# A nanobody against a ricin B lectin domain: the interface, side chain by side chain

Our starting design was a 118-residue nanobody, modelled against a ricin B lectin domain-containing protein from Kibdelosporangium. Every structure and every change in binding that you will meet here came from computation, and none was measured at the bench.

Target sequence: MRRRILAVTALLLLSLTSTAKADPPSPPTGLAYQGRVAHCATKAGEGLFHQVFVQSCTMQGTNANQYWMLYMLHAPDIYQIRNDRGDGTGRCMEVQDASQKDGAGIRAEPCDPRKFNQMWRVNVYEWQPWAYVAVHSGKCLAYNPSGTVWAIQSTCTSSTRWDPIALRP

Starting nanobody: QVQLVESGGGLVQAGGSLRLSCAASGSISSIKIVGWYRQAPGKERELVAAIILSSGFTYYADSVKGRFTISRDNAKNTVYLQMNSLKPEDTAVYYCAAFPSDRNGYYWGQGTQVTVSS

The predicted pose of the binder on its target:
């Protein structure tokens, strides 16, 4: 789908390109493994290198580390997954070391639109839950509930899917 | 179904150049991303360069920036990797891969050998 131009928002620009349009980022949401409120993607603190892990969703919406937003880098379906509530200081999900392996960990690193291992393909028009596919490897954001708490990349299956969910009423 | 055929590999002296080609056939309208990967003996496969076809965005691994250039010819359904200033460390089997919209994962070519002698 090509971007469609509705000039709802205009910016002052140079004479040759006088209109501005931005594809809006998705609103911040929880990111729940298979839609389960026990399994929210959560950014760890600096002492754990901002690694992404899974824990129960804080449904009152008070855990900023559970908010993720899709920020489009390349239309129509390539995004960064930002831990951000809209203040612009957030970090992006990144597959560690640009690994090509199943089991590689996920960290929230400073967002860089040039890093291929921060790019995720998501078809937001399909029925949820969605596959979040790491572009550099072709592997899916995943979590093994009988393994460690850490989010990983792994070969895509019907179970390597997540729902964006509301975290407050 | 997408089929990918690499060509252009071979033996070259250090400092030389090669141009690899990745010709795509089949359901090619679904291809959104094309990447070049390489695997040296005893090493893991690594991404070398990629192009997102919708935007023209290009990515290069740090080890090849400034030496390699990925480009495309839509009329021929072909993506190229121009490799200049080749080093022995660039010796590997080079694979092209295509990421289509109709599956979660890449289609892979069979690979082409690049050997850079010192």
């Amino acid at each position: 789908m090509r971007r469609r131009i509705l000039a709802v928002t205009a910016l002052l620009l140079l004479s040759l390109t006088s209109t501005a349009k931005a594809d809006p980022p998705s609103p911040p949401t929880g990111l729940a493994y298979q839609g389960r409120v026990a399994h929210c993607a959560t950014k760890a603190g600096e002492g754990l290198f901002h690694q992404v892990f899974v824990q129960s969703c804080t449904m009152q919406g008070t855990n900023a580390n559970q908010y993720w937003m899709l920020y489009m880098l390349h239309a129509p379906d390539i995004y960064q997954i930002r831990n951000d509530r809209g203040d612009g200081t957030g970090r992006c999900m990144e597959v560690q070391d640009a690994s090509q392996k199943d089991g590689a960990g996920i960290r929230a690193e400073p967002c860089d639109p040039r890093k291929f291992n921060q790019m995720w393909r998501v078809n937001v028009y399909e029925w949820q839950p969605w596959a979040y596919v790491a572009v550099h490897s072709g592997k899916c954001l995943a979590y093994n509930p009988s393994g460690t708490v850490w989010a990983i990349q792994s070969t895509c299956t019907s179970s390597t899917r997540w729902d964006p969910i509301a975290l407050r009423p | 179904q997408v089929q990918l055929v690499e060509s252009g590999g071979g033996l070259v002296q250090a400092g030389g150049s090669l141009r690899l080609s990745c010709a795509a056939s089949g359901s090619i309208s679904s291809i959104k991303i094309v990447g070049w990967y390489r695997q040296a003996p005893g090493k893991e496969r690594e991404l070398v360069a990629a192009i997102i076809l919708s935007s023209g965005f290009t990515y290069y691994a740090d080890s090849v920036k400034g030496r390699f250039t990925i480009s495309r010819d839509n009329a021929k359904n072909t993506v190229y990797l121009q490799m200049n200033s080749l080093k022995p460390e660039d010796t590997a089997v080079y694979y092209c891969a295509a990421f289509p919209s109709d599956r979660n994962g890449y289609y892979w070519g069979q690979g082409t050998q690049v050997t850079v002698s010192s």

We numbered each chain sequentially, without an antibody scheme. The nanobody's CDR2 gathered around the target's H74 and F116, and its CDR3 ran past the target's R121, V133 and V135 toward G138. Between them, I33 of CDR1 touched the target's I78 and V135. The framework joined in too: Y37 hydrogen-bonded to the backbone of the target's H136, L47 rested on its F116 and H136, and E44 formed a salt bridge with its K101.

Each mutant of the nanobody was compared with the parent sequence, meaning the best design up to that point.

## CDR3 near the target's R121, and CDR2 near its F116

We began with F99L in CDR3, which was favored by the calculation. The phenylalanine had touched the target's R121, V133 and V135, whereas the leucine kept only V133, and the nanobody's I52 lost touch with the target's I78. Those contacts did not explain the gain, though a smaller, more flexible hydrophobic side chain may have fitted more easily. L99 entered the parent sequence.

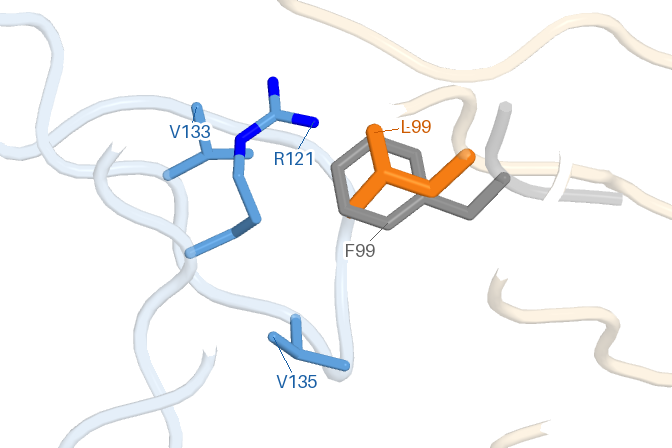
F99L beside the target's R121, V133 and V135, with the old side chain in gray, the new one in orange and target residues in blue. These views use one predicted model apiece and draw its polar contacts as dashes; the description keeps to bonds found in a majority of the models.

Over in CDR2, I52H was predicted to impair binding severely. The isoleucine had nestled against the target's H74 and F116, and with histidine the nanobody could no longer be placed reliably. A polar ring was probably a poor substitute for a branched hydrocarbon there, and we kept I52.

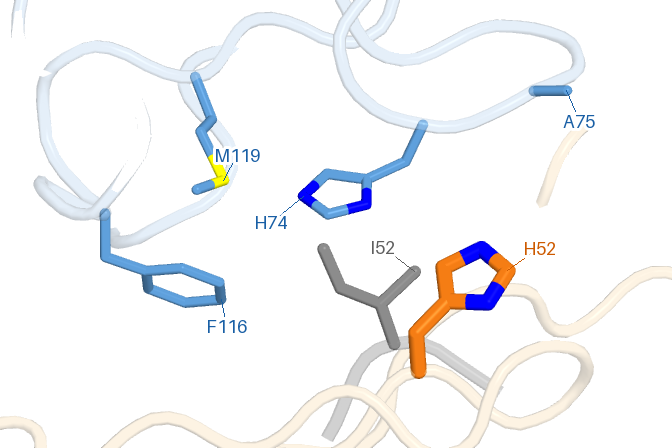
I52H laid onto the parent's pose, with the target's H74, A75, F116 and M119.

With D102N in CDR3, predicted affinity fell. The aspartate had only grazed the target's R121, and the asparagine made no consistent contact. The two are nearly the same shape, so the lost negative charge, close to an arginine, was a plausible cause. D102 stayed.

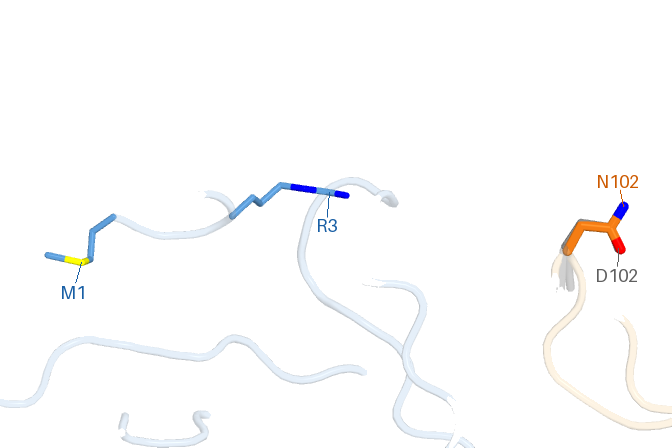
D102N, shown with the target's M1 and R3.

Two residues earlier, P100W was disfavored by the calculation. The proline's backbone had hydrogen-bonded to the target's R121, which the tryptophan merely brushed, and the nanobody's L99 lost contact with the target's V133. Proline restricts the backbone, so it may have held this part of CDR3 in a useful shape. We retained it.

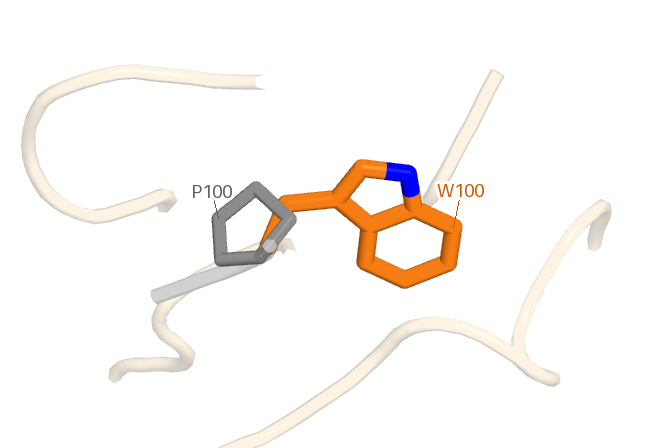
P100W, with no target residue near enough to be drawn.

## Around the target's G138 and H74

Next came a CDR3 double mutant, N104V with Y106R, which was predicted to destabilize the complex greatly. In the parent sequence, N104 had hydrogen-bonded to the target's R121 and touched its A131, V133 and C156. Y106 had lain over the target's S137 and G138, with a hydrogen bond to the V135 backbone. The mutant gave no dependable binding mode. It gave up both a polar amide and an aromatic ring, so we could not apportion the blame, and neither mutation was kept.

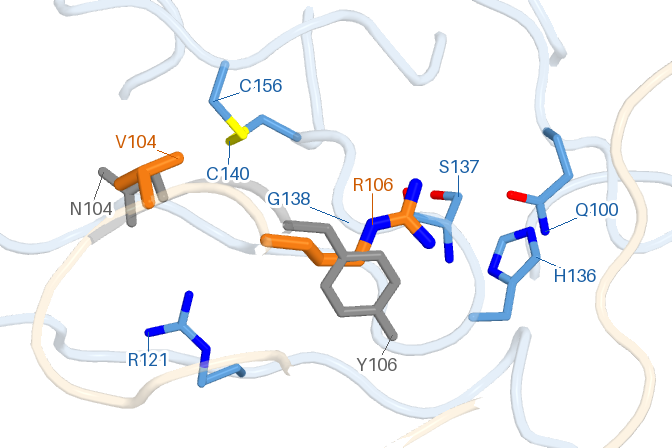
N104V and Y106R, with target residues including R121, S137, G138 and C156.

Y106F, on its own, raised predicted affinity. Removing the hydroxyl cost the hydrogen bond to the backbone of the target's V135, but the ring still covered the target's S137 and G138. Why would losing a hydrogen bond help? One possibility is that the bond did not repay the cost of taking the hydroxyl out of water. F106 joined L99 in the parent sequence.

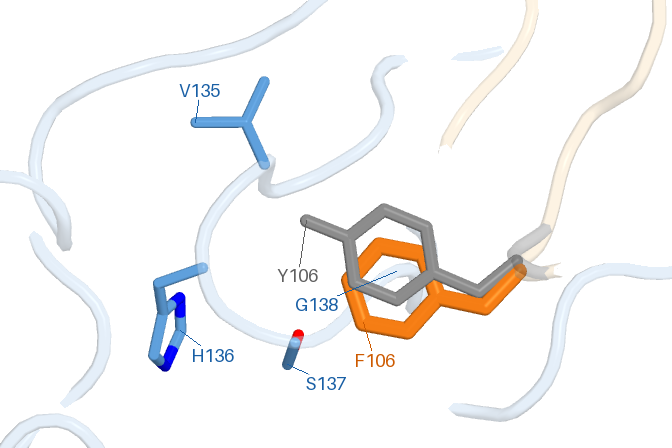
Y106F beside the target's V135, H136, S137 and G138.

Combining F57S in CDR2 with the reversion F106Y was strongly disfavored by the calculation. F57 had touched the target's H74, R114 and M119, and F106 its S137 and G138, but the mutant's position on the target was uncertain. We had already seen Y106 support a defined complex in this same background. That pointed to F57S as the added liability, presumably because serine could not cover the same surface. Both phenylalanines stayed.

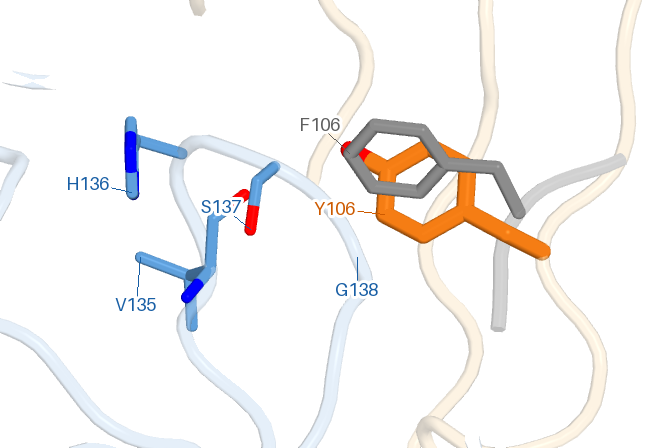
F106Y from the double mutant, laid onto the parent's pose beside the target's V135, H136, S137 and G138.

Back at position 52, I52N sent predicted affinity sharply down. In place of the isoleucine's contacts with the target's H74 and F116, we had no trustworthy arrangement at all. Asparagine is roughly as large as isoleucine, so together with the histidine mutant this suggested a need for nonpolar character. I52 remained.

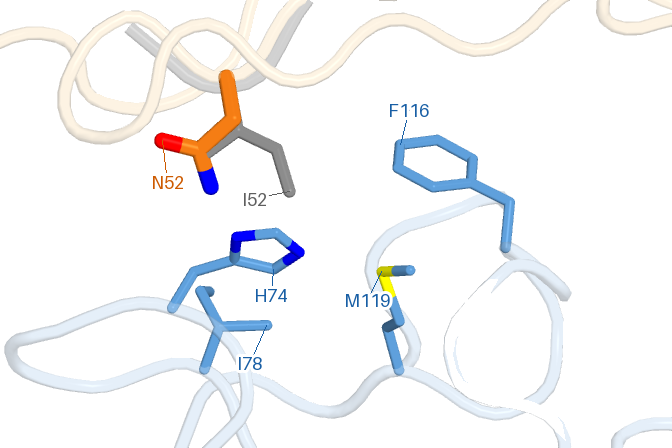
I52N laid onto the parent's pose, with the target's H74, I78, F116 and M119.

The mutation F106S was predicted to impair binding heavily. Where the ring had covered the target's S137 and G138, a small polar side chain left the model unable to settle on a complex. Glycine has no side chain, so that stretch of the target probably relied on the nanobody to supply the bulk. We kept F106.

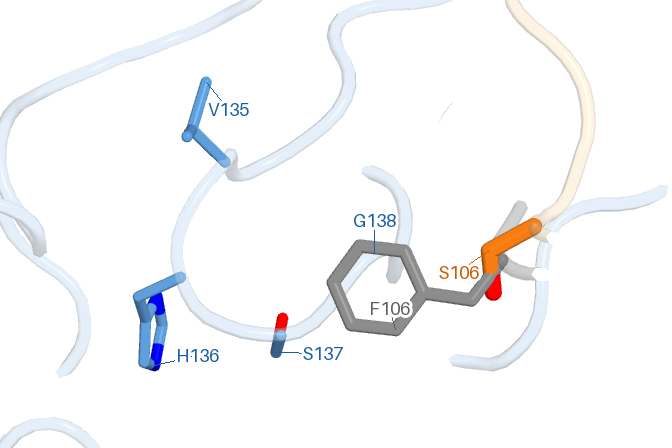
F106S, with the target's V135, H136, S137 and G138.

## CDR1 and the loops on either side

In CDR1, K32A together with I33V was predicted to stabilize the complex. The lysine had made no lasting contact, while the alanine lightly touched the target's D77 and R121. The valine kept the isoleucine's contact with the target's V135 but not with its I78. Meanwhile, the nanobody's S101 gained a hydrogen bond to the target's D77. Trimming CDR1 may have let CDR3 settle closer, although neither mutation could be credited alone. Both were carried into the parent sequence.

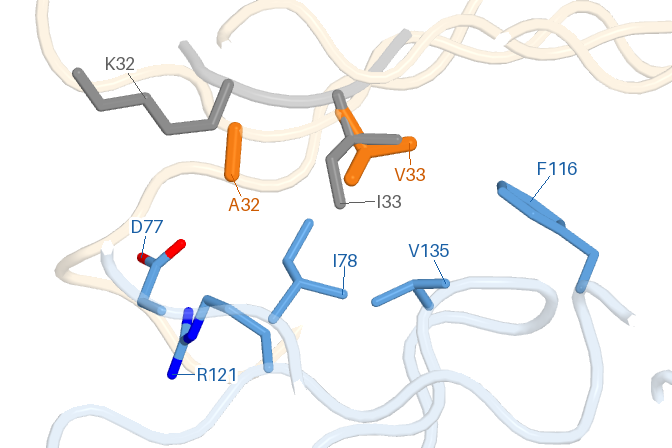
K32A and I33V, with the target's D77, I78, F116, R121 and V135.

We then came to S54R in CDR2 with N104R in CDR3, and predicted affinity fell steeply. S54 had hydrogen-bonded to the backbone of the target's A75, whereas R54 simply leaned on its P76. R104 still touched the target's A131 and C156 and found a hydrogen bond to the T157 backbone, but lost the asparagine's links to R121 and V133. The bond from the nanobody's S101 to the target's D77 went too. Either long, charged side chain could have upset the close polar fit, and we kept neither.

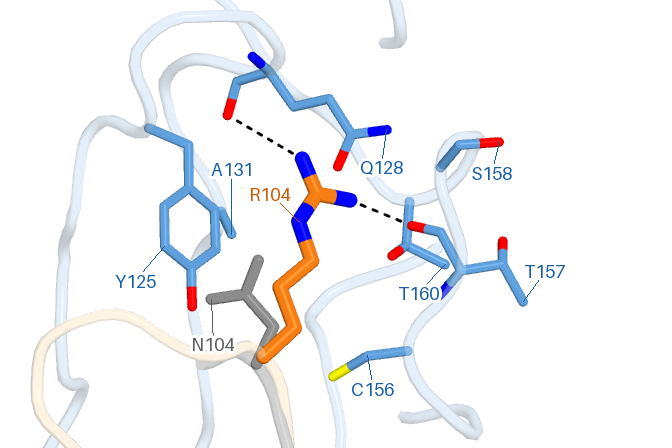
N104R from the double mutant, with target residues including A131, C156 and T157.

## CDR2 around the target's F116

The calculation strongly disfavored A50E. The alanine's methyl group had sat against the target's F116, and with glutamate no credible docking emerged. A larger, charged side chain was likely hard to accommodate against that ring, so A50 stayed.

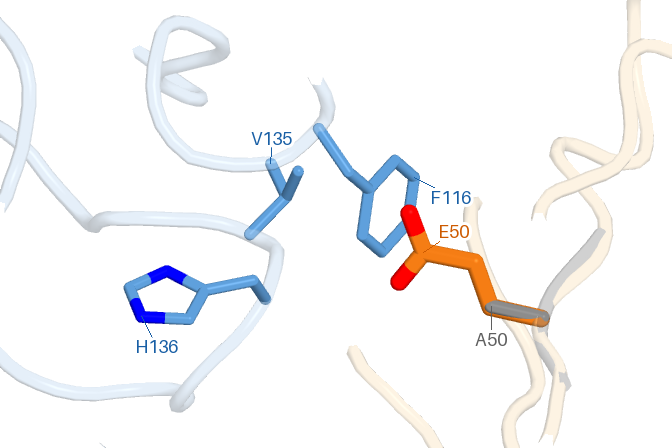
A50E laid onto the parent's pose, with the target's F116, V135 and H136.

For F57R, the prediction was a large drop in affinity. The phenylalanine had spanned the target's H74, R114, F116 and M119, but the arginine reached only H74. Farther off, the backbone of the nanobody's S101 lost a hydrogen bond to the target's R121. As with serine, the missing hydrophobic ring seemed the likely problem, perhaps compounded here by a positive charge near the target's R114. We retained F57.

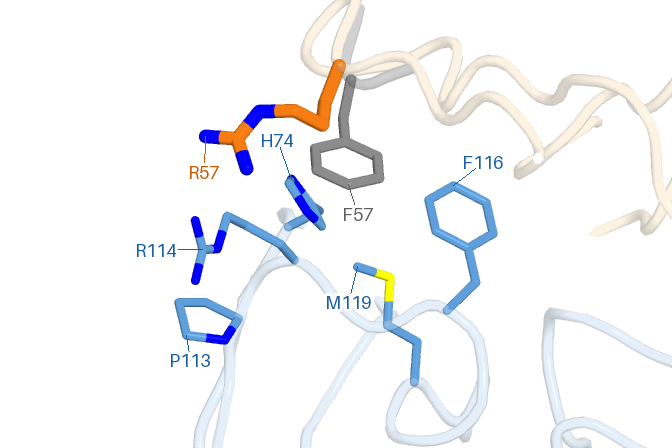
F57R, with the target's H74, P113, R114, F116 and M119.

Y59G was predicted to destabilize the complex substantially. The tyrosine had pressed against the target's F116, which glycine scarcely reached, and the nanobody's N104 lost contact with the target's A131. Removing the ring probably uncovered part of F116, and glycine may also have loosened the nanobody's backbone. Y59 stayed in place.

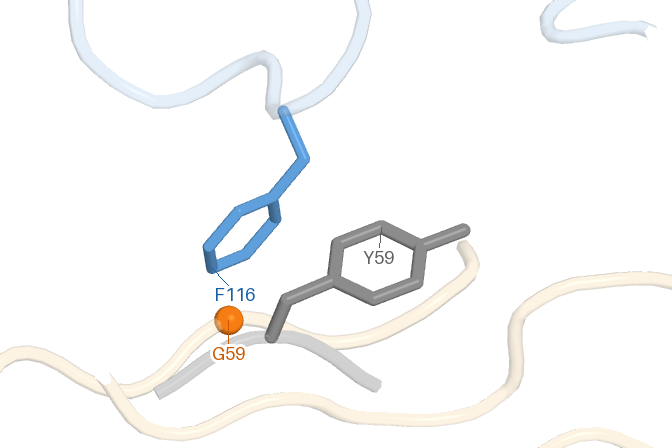
Y59G beside the target's F116.

## CDR3 and CDR1 along the target's G138 and D77

The CDR3 pair R103V and F106L left predicted affinity essentially unchanged. V103 kept the hydrogen bond to the target's R121, understandably, since it came from the nanobody's backbone. L106 covered the target's S137 and G138 as the phenylalanine had. This suggested that position 106 need not be aromatic, though the two mutations could have offset each other. The parent sequence was left as it was.

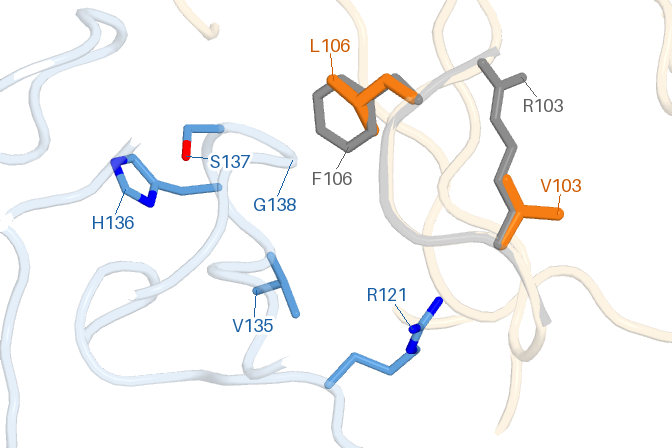
R103V and F106L, with the target's R121, V135, H136, S137 and G138.

In CDR1, A32Y was predicted to impair binding. The alanine had only skimmed the target's D77 and R121. The tyrosine touched the target's P76, D77 and I78, and hydrogen-bonded to D77 and to the backbones of A75 and D77. But the nanobody's S101 lost its bond to D77, and its L47 lost contact with the target's H136. The bulky newcomer may have made its contacts at the expense of the wider fit, so A32 remained.

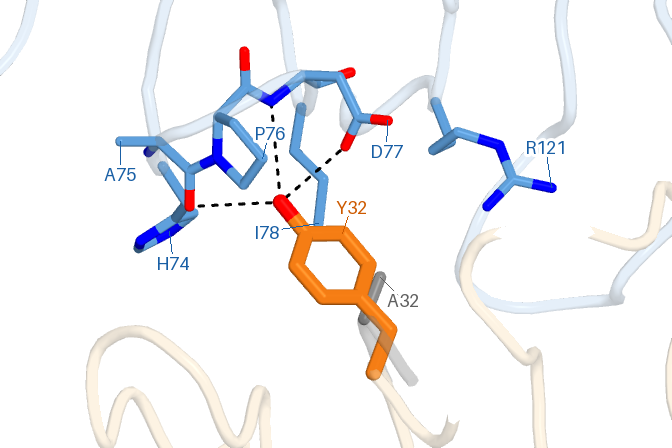
A32Y, with the target's H74, A75, P76, D77, I78 and R121.

With F106V, predicted affinity fell a long way. The valine touched the target's G138 but no longer its S137, and the nanobody's N104 lost contact with the target's V133. Valine is nonpolar but shorter than leucine or phenylalanine, so we inferred that reach mattered as well as hydrophobicity. F106 was kept.

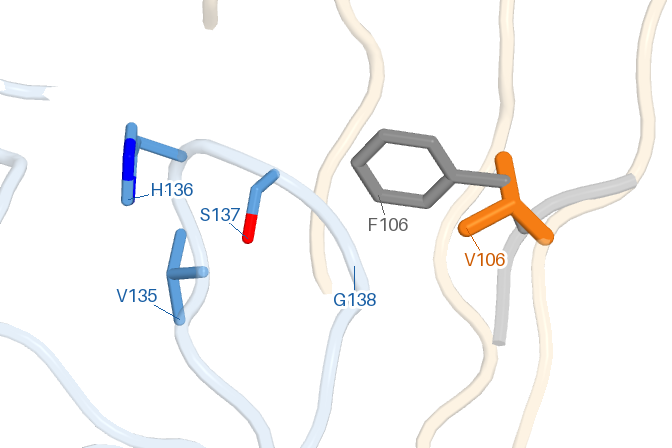
F106V beside the target's V135, H136, S137 and G138.

## The whole interface

The best design carried K32A, I33V, F99L and Y106F, and was predicted to bind far better than the starting nanobody.

Final nanobody: QVQLVESGGGLVQAGGSLRLSCAASGSISSIAVVGWYRQAPGKERELVAAIILSSGFTYYADSVKGRFTISRDNAKNTVYLQMNSLKPEDTAVYYCAALPSDRNGFYWGQGTQVTVSS

Its interface was modelled with confidence. In that model, the nanobody's L99 touched the target's R121 and V135 as well as V133, and its I52 again reached the target's I78, so the contacts lost with F99L were not gone for good.

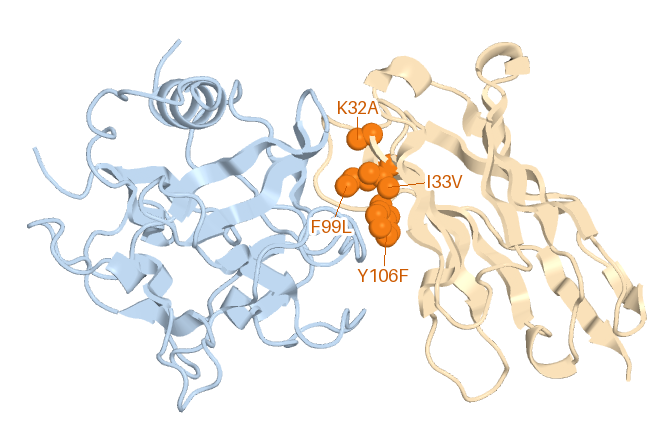
The final complex, with the target in pale blue, the nanobody in pale orange and the side chains that differ from the start as orange spheres.

So what did this target want? Around its H74 and F116, the predictions favored hydrophobic cover from the nanobody: a small A50, an aliphatic I52, and rings at F57 and Y59. Over the target's S137 and G138, they favored a large nonpolar side chain at position 106, with phenylalanine ahead of tyrosine and leucine a possible alternative.

Along the target's D77, R121, V133 and V135, the predictions favored a compact fit, with the A32 and V33 pair and leucine at 99. The nanobody's P100, S101 and N104 supplied hydrogen bonds there, and D102 was preferred to its neutral counterpart. S54 and N104 were changed only in double mutants, and the framework contacts were never varied, so their individual worth remained open.

The calculations argued against polar or charged replacements at 50, 52 and 57, against stripping the side chain from 59, against short side chains at 106, and against bulky rings at 32 and 100, even when a ring made new contacts of its own.